User: An exposed phenylalanine sits on a helix of my target, uracil-DNA glycosylase from Mesomycoplasma, among other aromatic side chains. How does this 86-residue minibinder meet it?

Target: MEYKNYQIYPEKQDLFRAIELTSLENLKIVIVGQDPYHQKGQADGLAFSSRAKILPPSLKNIFSEIKKSYPNFSKTDGNLQNWAKQGVLLLNTVLSVRESSPNSHEKIGWQTFSLNLINFILSNKKDIVFLILGQKAKTCLKNVDFSAQKVFFIHILRP

Starting binder: MSELDKILEEIAELSSKGSASVADAILGEAFELYEEGEIKLSTLIIIAKIYLKMIKSGKVSFDPKLKEAVEEFLEENEEEEEEEEE

Folding the sequences together gives this model.
């Protein structure tokens, strides 16, 4: 575990924001990412969501894919909190990161937390659509058993 | 002081020892955020349940006194959900 004098993202109050905003009762979709954005002003506690004015490339790609199926899709800002409030759990497998050090918290145990959360969801909900974005997220979930439930697994790899 | 407040104080004290595993650290941060008003009780309950699942796997170390306090916390809050049995 890294100590002292490191700036950690997201801000502590946002650390569990995905769980805070998306109730199990309303859960419909889980979007899984790797770790938070690591630059100041970006991470907001929701995977892929950003408070930054300039959209990160990964979010631009997600919006582009959505627009292919829904040509009237018009969202231009990166804040995804309304998705979370409407049943989209925006979960990174690693929930914190040191500033300017991507994946710096990958090995401290967040993946164990995220795996147990996902298994808790699978024990309590059916017919959830999972969207796994990125090789590290896919690797983290490789041993999760989605076959015992009606789960729609949508996989988009990102370079 | 309510029974829940006593349990929360015990968890805060146990978490301040600085000998936490990652599981204990995650739990401690969640309880601190709850006491600061930053997360809802329902969020804290979920995190506490995940904590117990993490340590049950046997792959992470934990403080047994903290585990017991978390179990008491969940018992106090699950009384509203536990309507059958006994």
């Amino acid at each position: 575990m890294e100590y002292k004098n490191y700036q950690i993202y997201p801000e502590k109050q946002d650390l569990f924001r995905a769980i805070e905003l998306t109730s199990l009762e309303n859960l419909k979709i889980v979007i899984v990412g790797q770790d938070p954005y690591h630059q100041k002003g970006q991470a907001d506690g929701l995977a892929f969501s950003s408070r930054a004015k300039i959209l990160p490339p990964s979010l631009k790609n997600i919006f582009s894919e959505i627009k292919k199926s829904y040509p009237n899709f018009s969202k231009t800002d990166g804040n995804l909190q309304n998705w979370a409030k409407q049943g989209v759990l925006l979960l990174n497998t690693v929930l914190s990161v040191r500033e300017s050090s991507p994946n710096s918290h990958e090995k401290i145990g967040w993946q164990t937390f995220s795996l147990n959360l996902i298994n808790f969801i699978l024990s309590n909900k059916k017919d959830i659509v999972f969207l796994i974005l990125g090789q590290k997220a896919k690797t983290c979930l490789k041993n999760v058993d989605f076959s015992a439930q009606k789960v729609f697994f949508i996989h988009i790899l990102r370079p | 002081m309510s029974e829940l407040d006593k349990i929360l104080e015990e968890i805060a004290e146990l978490s301040s020892k600085g000998s936490a595993s990652v599981a204990d650290a995650i739990l401690g941060e969640a309880f601190e955020l709850y006491e600061e008003g930053e997360i809802k009780l329902s969020t804290l309950i979920i995190i506490a349940k995940i904590y117990l699942k993490m340590i049950k796997s046997g792959k992470v170390s934990f403080d047994p006194k903290l585990k017991e306090a978390v179990e008491e916390f969940l018992e106090e809050n699950e009384e509203e959900e536990e309507e059958e049995e006994e």

Advisor: That residue is the target's F16, and the binder's I26, A30, L33 and I47 surround it. Binder helices 2 and 3 also cover the target's W110, F113 and F120, with polar contacts at K12 and E20. All structures and outcomes here are model predictions, untested by experiment.

User: Binder V22 touches target G109, and binder K53 lies against target N116 and F120. Would V22→P + K53→R be considered affinity-maturing?

Advisor: Yes, predicted affinity matures, and this becomes the parent sequence. P22 meets target I108, while R53 keeps the lysine's partners and hydrogen-bonds to target S123. Proline may suit the start of helix 2, and arginine offers more hydrogen-bond donors, but their effects can't be separated.

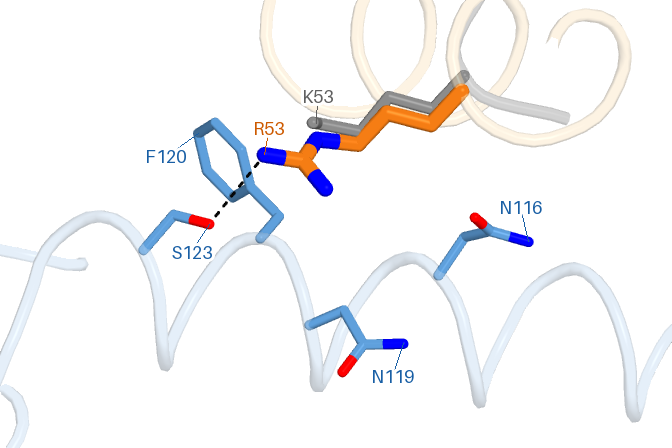
K53→R beside target N116, N119, F120 and S123, with the old side chain gray, the new one orange and the target's residues blue. In every panel, a dashed line is a polar contact in that particular model; the description keeps to bonds found in a majority of the models.

User: Binder A23 has no lasting contact, and I50 sits among target F113, N116, L117 and F120. Does A23→E + I50→V make it bind better?

Advisor: Yes, predicted binding goes up, and both changes join the parent sequence. V50 keeps the same partners, and E23 grazes target G109 and T112. Binder I26, I39 and I46 gain contacts with target G109, E20 and F120, respectively. Perhaps the smaller valine lets the helices settle closer.

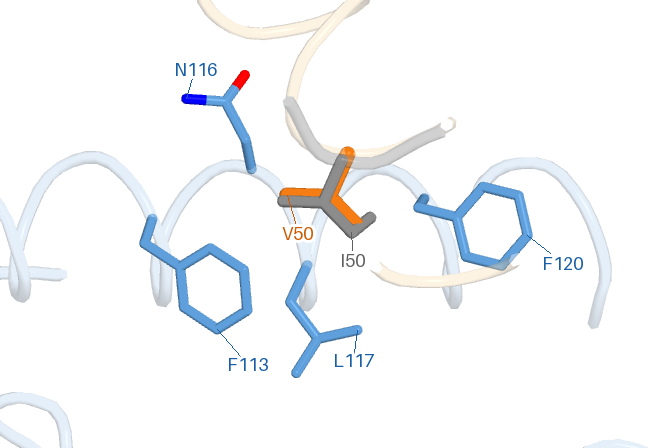
I50→V among target F113, N116, L117 and F120.

User: Binder L33 rests on target K12 and F16, and E38 on target Q13. Does L33→G + E38→Q enhance binding?

Advisor: No, modelled binding is about unaltered, so the parent sequence stays. Q38 still meets Q13, and G33 loses the leucine's contacts. Binder E29 moves against target L15 and F16, which may compensate.

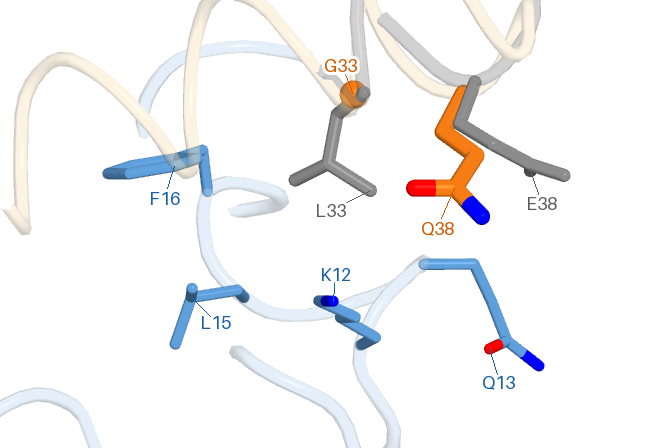
L33→G + E38→Q near target K12, Q13, L15 and F16.

User: Binder I47 touches target F16 and F113, and R53 now lies along target N116, N119 and F120. Would I47→V + R53→F mature affinity?

Advisor: No, it erodes predicted affinity and is dropped. Both positions keep their partners, but binder I46 loses target F120 and binder M54 loses target F113. Valine may underfill the space, or phenylalanine may be a poor neighbor for the asparagines.

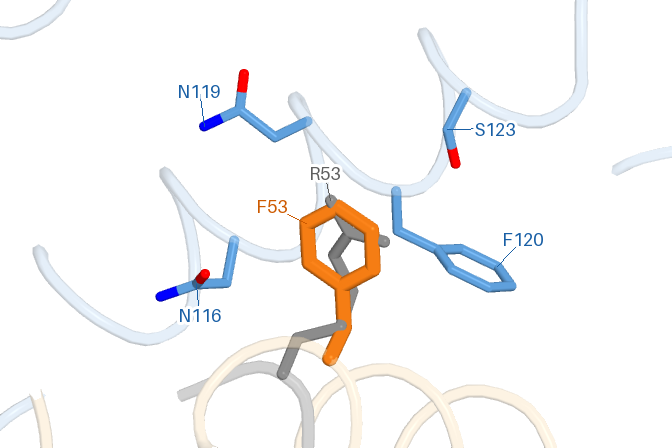
R53→F beside target N116, N119, F120 and S123.

User: Binder E23 grazes target G109 and T112, while T43 touches target I19 and E20 and hydrogen-bonds to the latter. Does E23→Y + T43→I bind better?

Advisor: No, it is predicted to bind far worse and isn't kept. Y23 gains a hydrogen bond to T112, but I43 has no hydroxyl to offer E20, and binder K40 loses its hold on E20 too. Replacing polar partners of a carboxylate with hydrocarbon is a plausible cost, though the tyrosine may contribute.

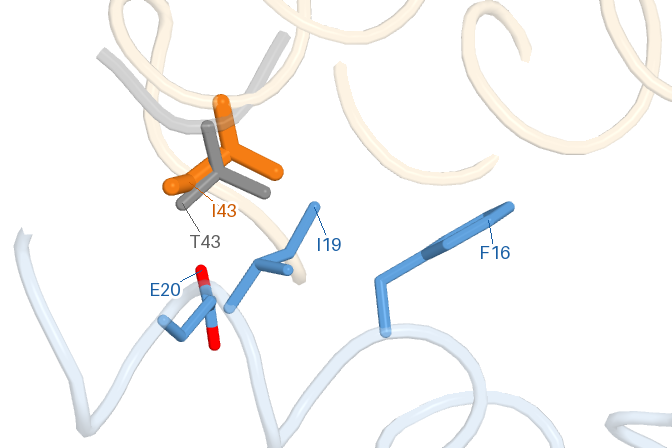
T43→I near target F16, I19 and E20.

User: Binder P22 touches target I108, and E38 touches target Q13. Does P22→I + E38→K enhance binding?

Advisor: No, it greatly reduces predicted binding, and the parent sequence stands. Both new residues keep those partners, but binder I26 loses target G109 and binder I39 loses target E20. Losing proline's rigidity could shift helix 2, and lysine brings positive charge toward the target's K12 region.

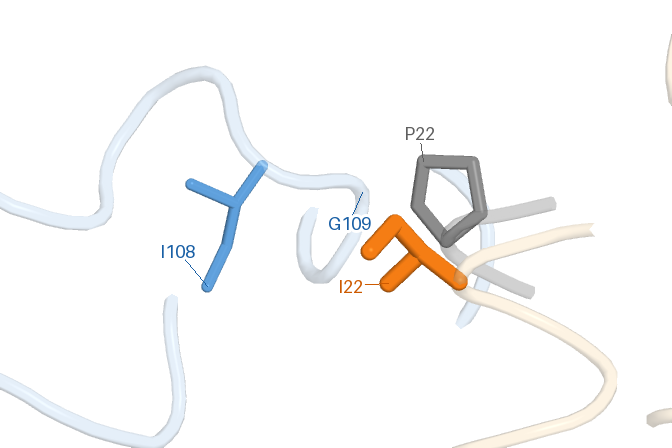
P22→I beside target I108 and G109.

User: With binder P22 on target I108 and I47 on target F16 and F113, would P22→L + I47→L be affinity-maturing?

Advisor: No, predicted affinity erodes sharply, so it is set aside. L22 adds target G109 and L47 keeps both rings, yet binder I26 loses G109 and binder A30 loses F16. Either leucine's shape may displace its neighbors. Both variants that replace P22 fare badly, though each carries another change.

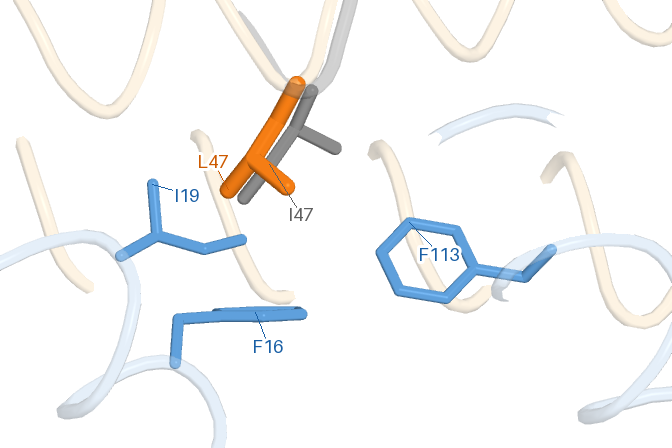
I47→L near target F16, I19 and F113.

User: Binder I46 touches target I19 and F120, and V50 sits among target F113, N116, L117 and F120. Does I46→A + V50→F bind better?

Advisor: No, it is predicted to bind far worse and is discarded. The model can't place this binder reliably, so its contacts are unknown. Phenylalanine probably crowds a spot that suits valine, while alanine would remove hydrophobic cover.

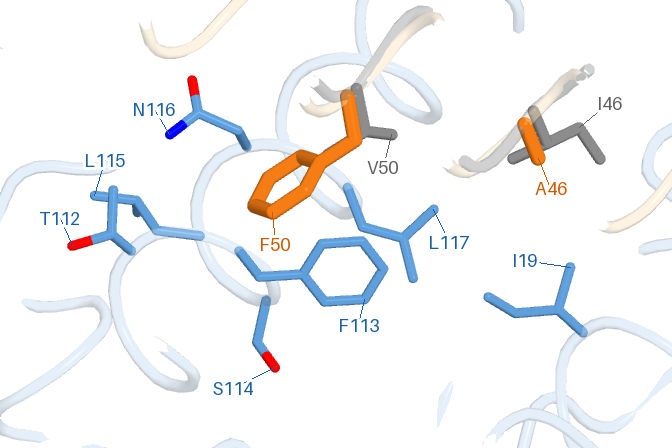
I46→A + V50→F laid onto the parent sequence's pose, near target I19, F113, N116 and L117.

User: Binder I26 reaches target F16, G109, W110 and F113, and E38 meets target Q13. Does I26→A + E38→D enhance binding?

Advisor: No, it reduces predicted binding, and neither change is kept. A26 retains only W110, and D38 just brushes target Q13 and E20. Alanine is probably too short to bridge the aromatic rings, although the shorter acid may also matter.

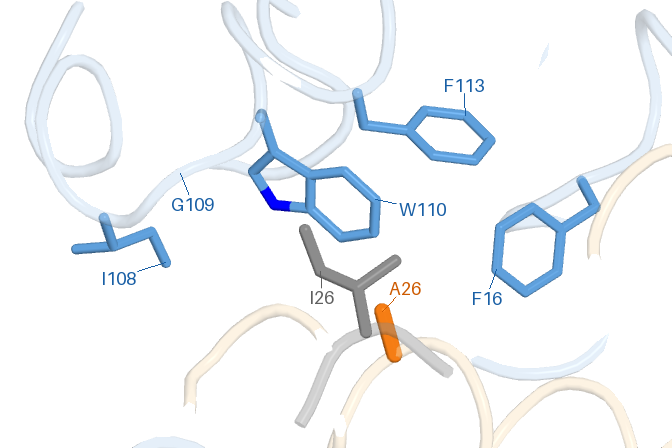
I26→A among target F16, I108, G109, W110 and F113.

User: Binder S15 and E86 make no lasting contact with the target. Would S15→R + E86→Q mature affinity?

Advisor: Yes, predicted affinity improves, making this the new parent sequence. Neither new residue engages the target, so contacts don't explain it. The pair makes an acidic binder less negative, which might help indirectly.

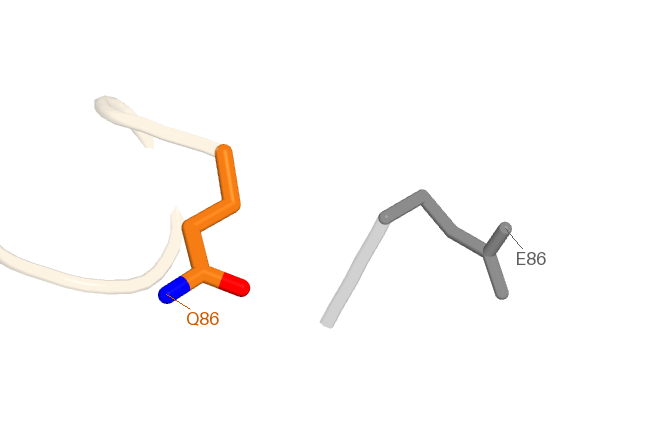
E86→Q, with the old binder laid onto the new pose and no target residue close enough to draw.

User: Binder I26 spans target F16, G109, W110 and F113, and R53 lines target N116, N119 and F120. Does I26→V + R53→Y bind better?

Advisor: No, predicted binding is far worse, and the variant is dropped. V26 keeps only W110 and F113, and Y53 trades N116 for target S123. Binder P22 leaves target I108, and binder E29 and E32 lose their salt bridges to target K12. That suggests helix 2 shifts when position 26 shrinks, though the tyrosine may share the cost.

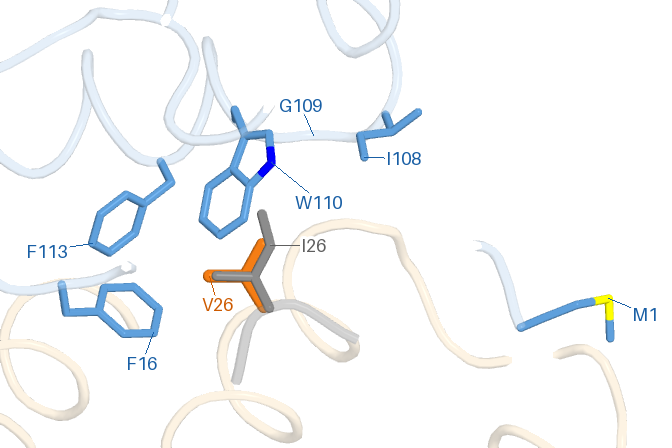
I26→V near target F16, G109, W110 and F113.

User: Binder A25 and K59 sit clear of the target. Does A25→E + K59→Y enhance binding?

Advisor: No, computed binding is essentially unchanged, so the parent sequence stays. E25 and Y59 also remain out of contact, which fits the flat result.

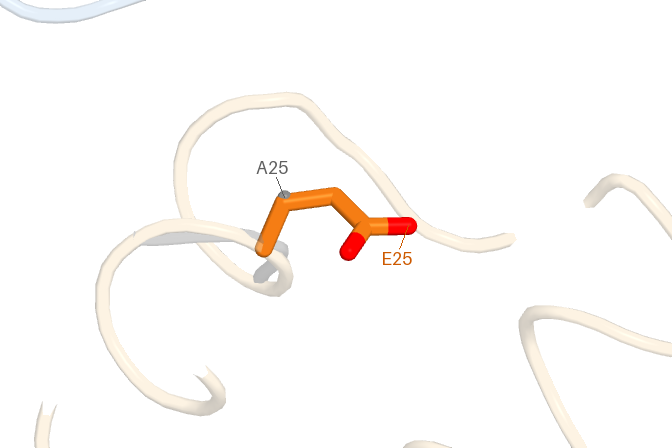
A25→E, with no target residue close enough to draw.

User: Binder E38 touches target Q13, and I46 touches target I19 and F120. Would E38→Q + I46→F be affinity-maturing?

Advisor: No, predicted affinity erodes, and it isn't carried forward. Q38 keeps Q13 and F46 adds target L117, but binder V50 loses F120. The ring may crowd its neighbor aside. It is the likelier cause, since E38→Q also appears in an earlier, neutral variant.

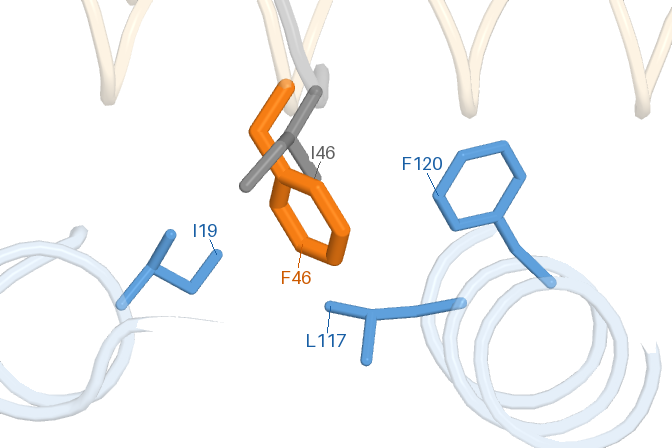
I46→F beside target I19, L117 and F120.

User: The binder's M1, I7, E78 and E85 all lie outside the interface. Does M1→S + I7→V + E78→A + E85→V bind better?

Advisor: Yes, predicted binding goes up, and all four enter the parent sequence. None forms a lasting target contact, so the cause is unclear. Negative charge falls again, but an effect on the binder's own fold is also possible.

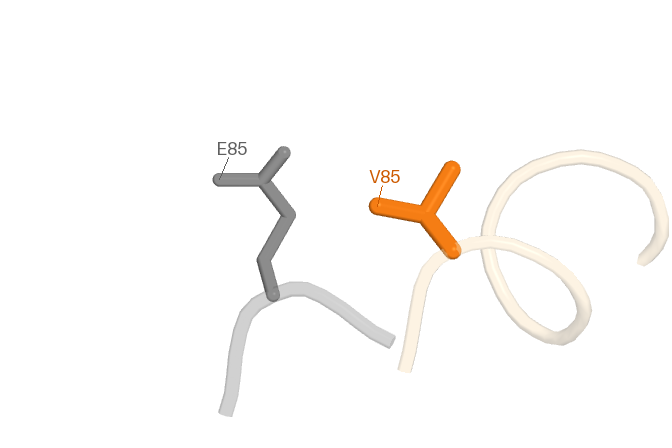
E85→V, with the old binder laid onto the new pose and no target residue near enough to show.

User: Binder I26 contacts target F16, G109, W110 and F113, and A30 lies against F16. Does I26→V + A30→M enhance binding?

Advisor: No, it greatly reduces predicted binding and is left out. V26 and M30 touch only F16. Binder L33 loses that ring, P22 loses target I108, and E32 loses its salt bridge to target K12. Methionine may prop helix 2 away while valine reaches less far.

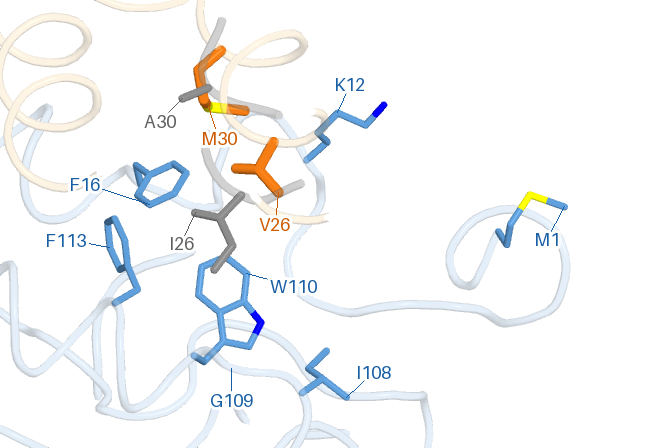
I26→V + A30→M near target K12, F16, W110 and F113.

User: Binder I47 touches target F16 and F113, and R53 meets target N116, N119 and F120. Would I47→V + R53→Y mature affinity?

Advisor: No, it erodes predicted affinity, so the parent sequence stands. Both positions keep their partners, but binder E32, I39 and I46 lose target K12, E20 and F120, respectively. This resembles I47→V + R53→F, and either the smaller valine or the ring could be responsible.

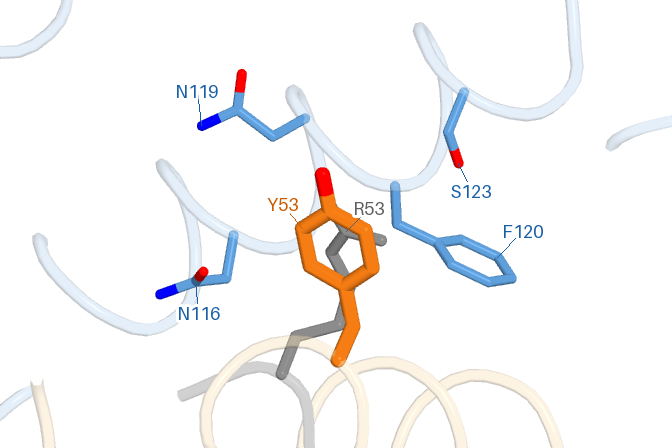
R53→Y beside target N116, N119, F120 and S123.

User: Which design comes out best, and what does this target want?

Advisor: The best carries M1→S + I7→V + S15→R + P22 in place of V22, along with A23→E + I50→V + K53→R + E78→A + E85→V + E86→Q. It is predicted to bind far better than the start, with a confidently modelled interface.

Final binder: SSELDKVLEEIAELRSKGSASPEDAILGEAFELYEEGEIKLSTLIIIAKVYLRMIKSGKVSFDPKLKEAVEEFLEENAEEEEEEVQ

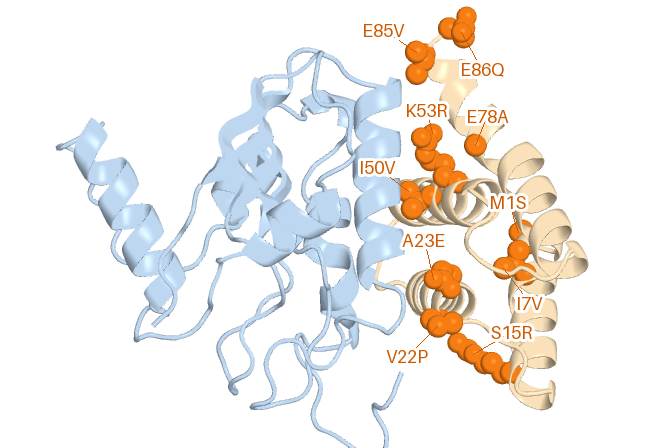
The whole final complex, with the target pale blue, the binder pale orange and side chains that differ from the start as orange spheres.

The predictions favor closely fitted aliphatic side chains over the target's aromatic patch. Binder I26 bridges target F16, W110 and F113, I47 meets F16 and F113, I46 covers I19 and F120, and V50 fits between F113 and F120. A small A30 lies against F16, and P22 meets target I108.

At the rim, they favor polar partners: binder T43 and K40 for target E20, E29 and E32 for target K12, and R53 along target N116 and N119. Less negative charge away from the interface may also help.

Because the changes come in groups, each preference is an inference. The predictions argue against shrinking binder I26, reshaping I47, replacing P22, removing T43's hydroxyl, adding bulk at 30, or putting aromatic rings at 46, 50 or 53.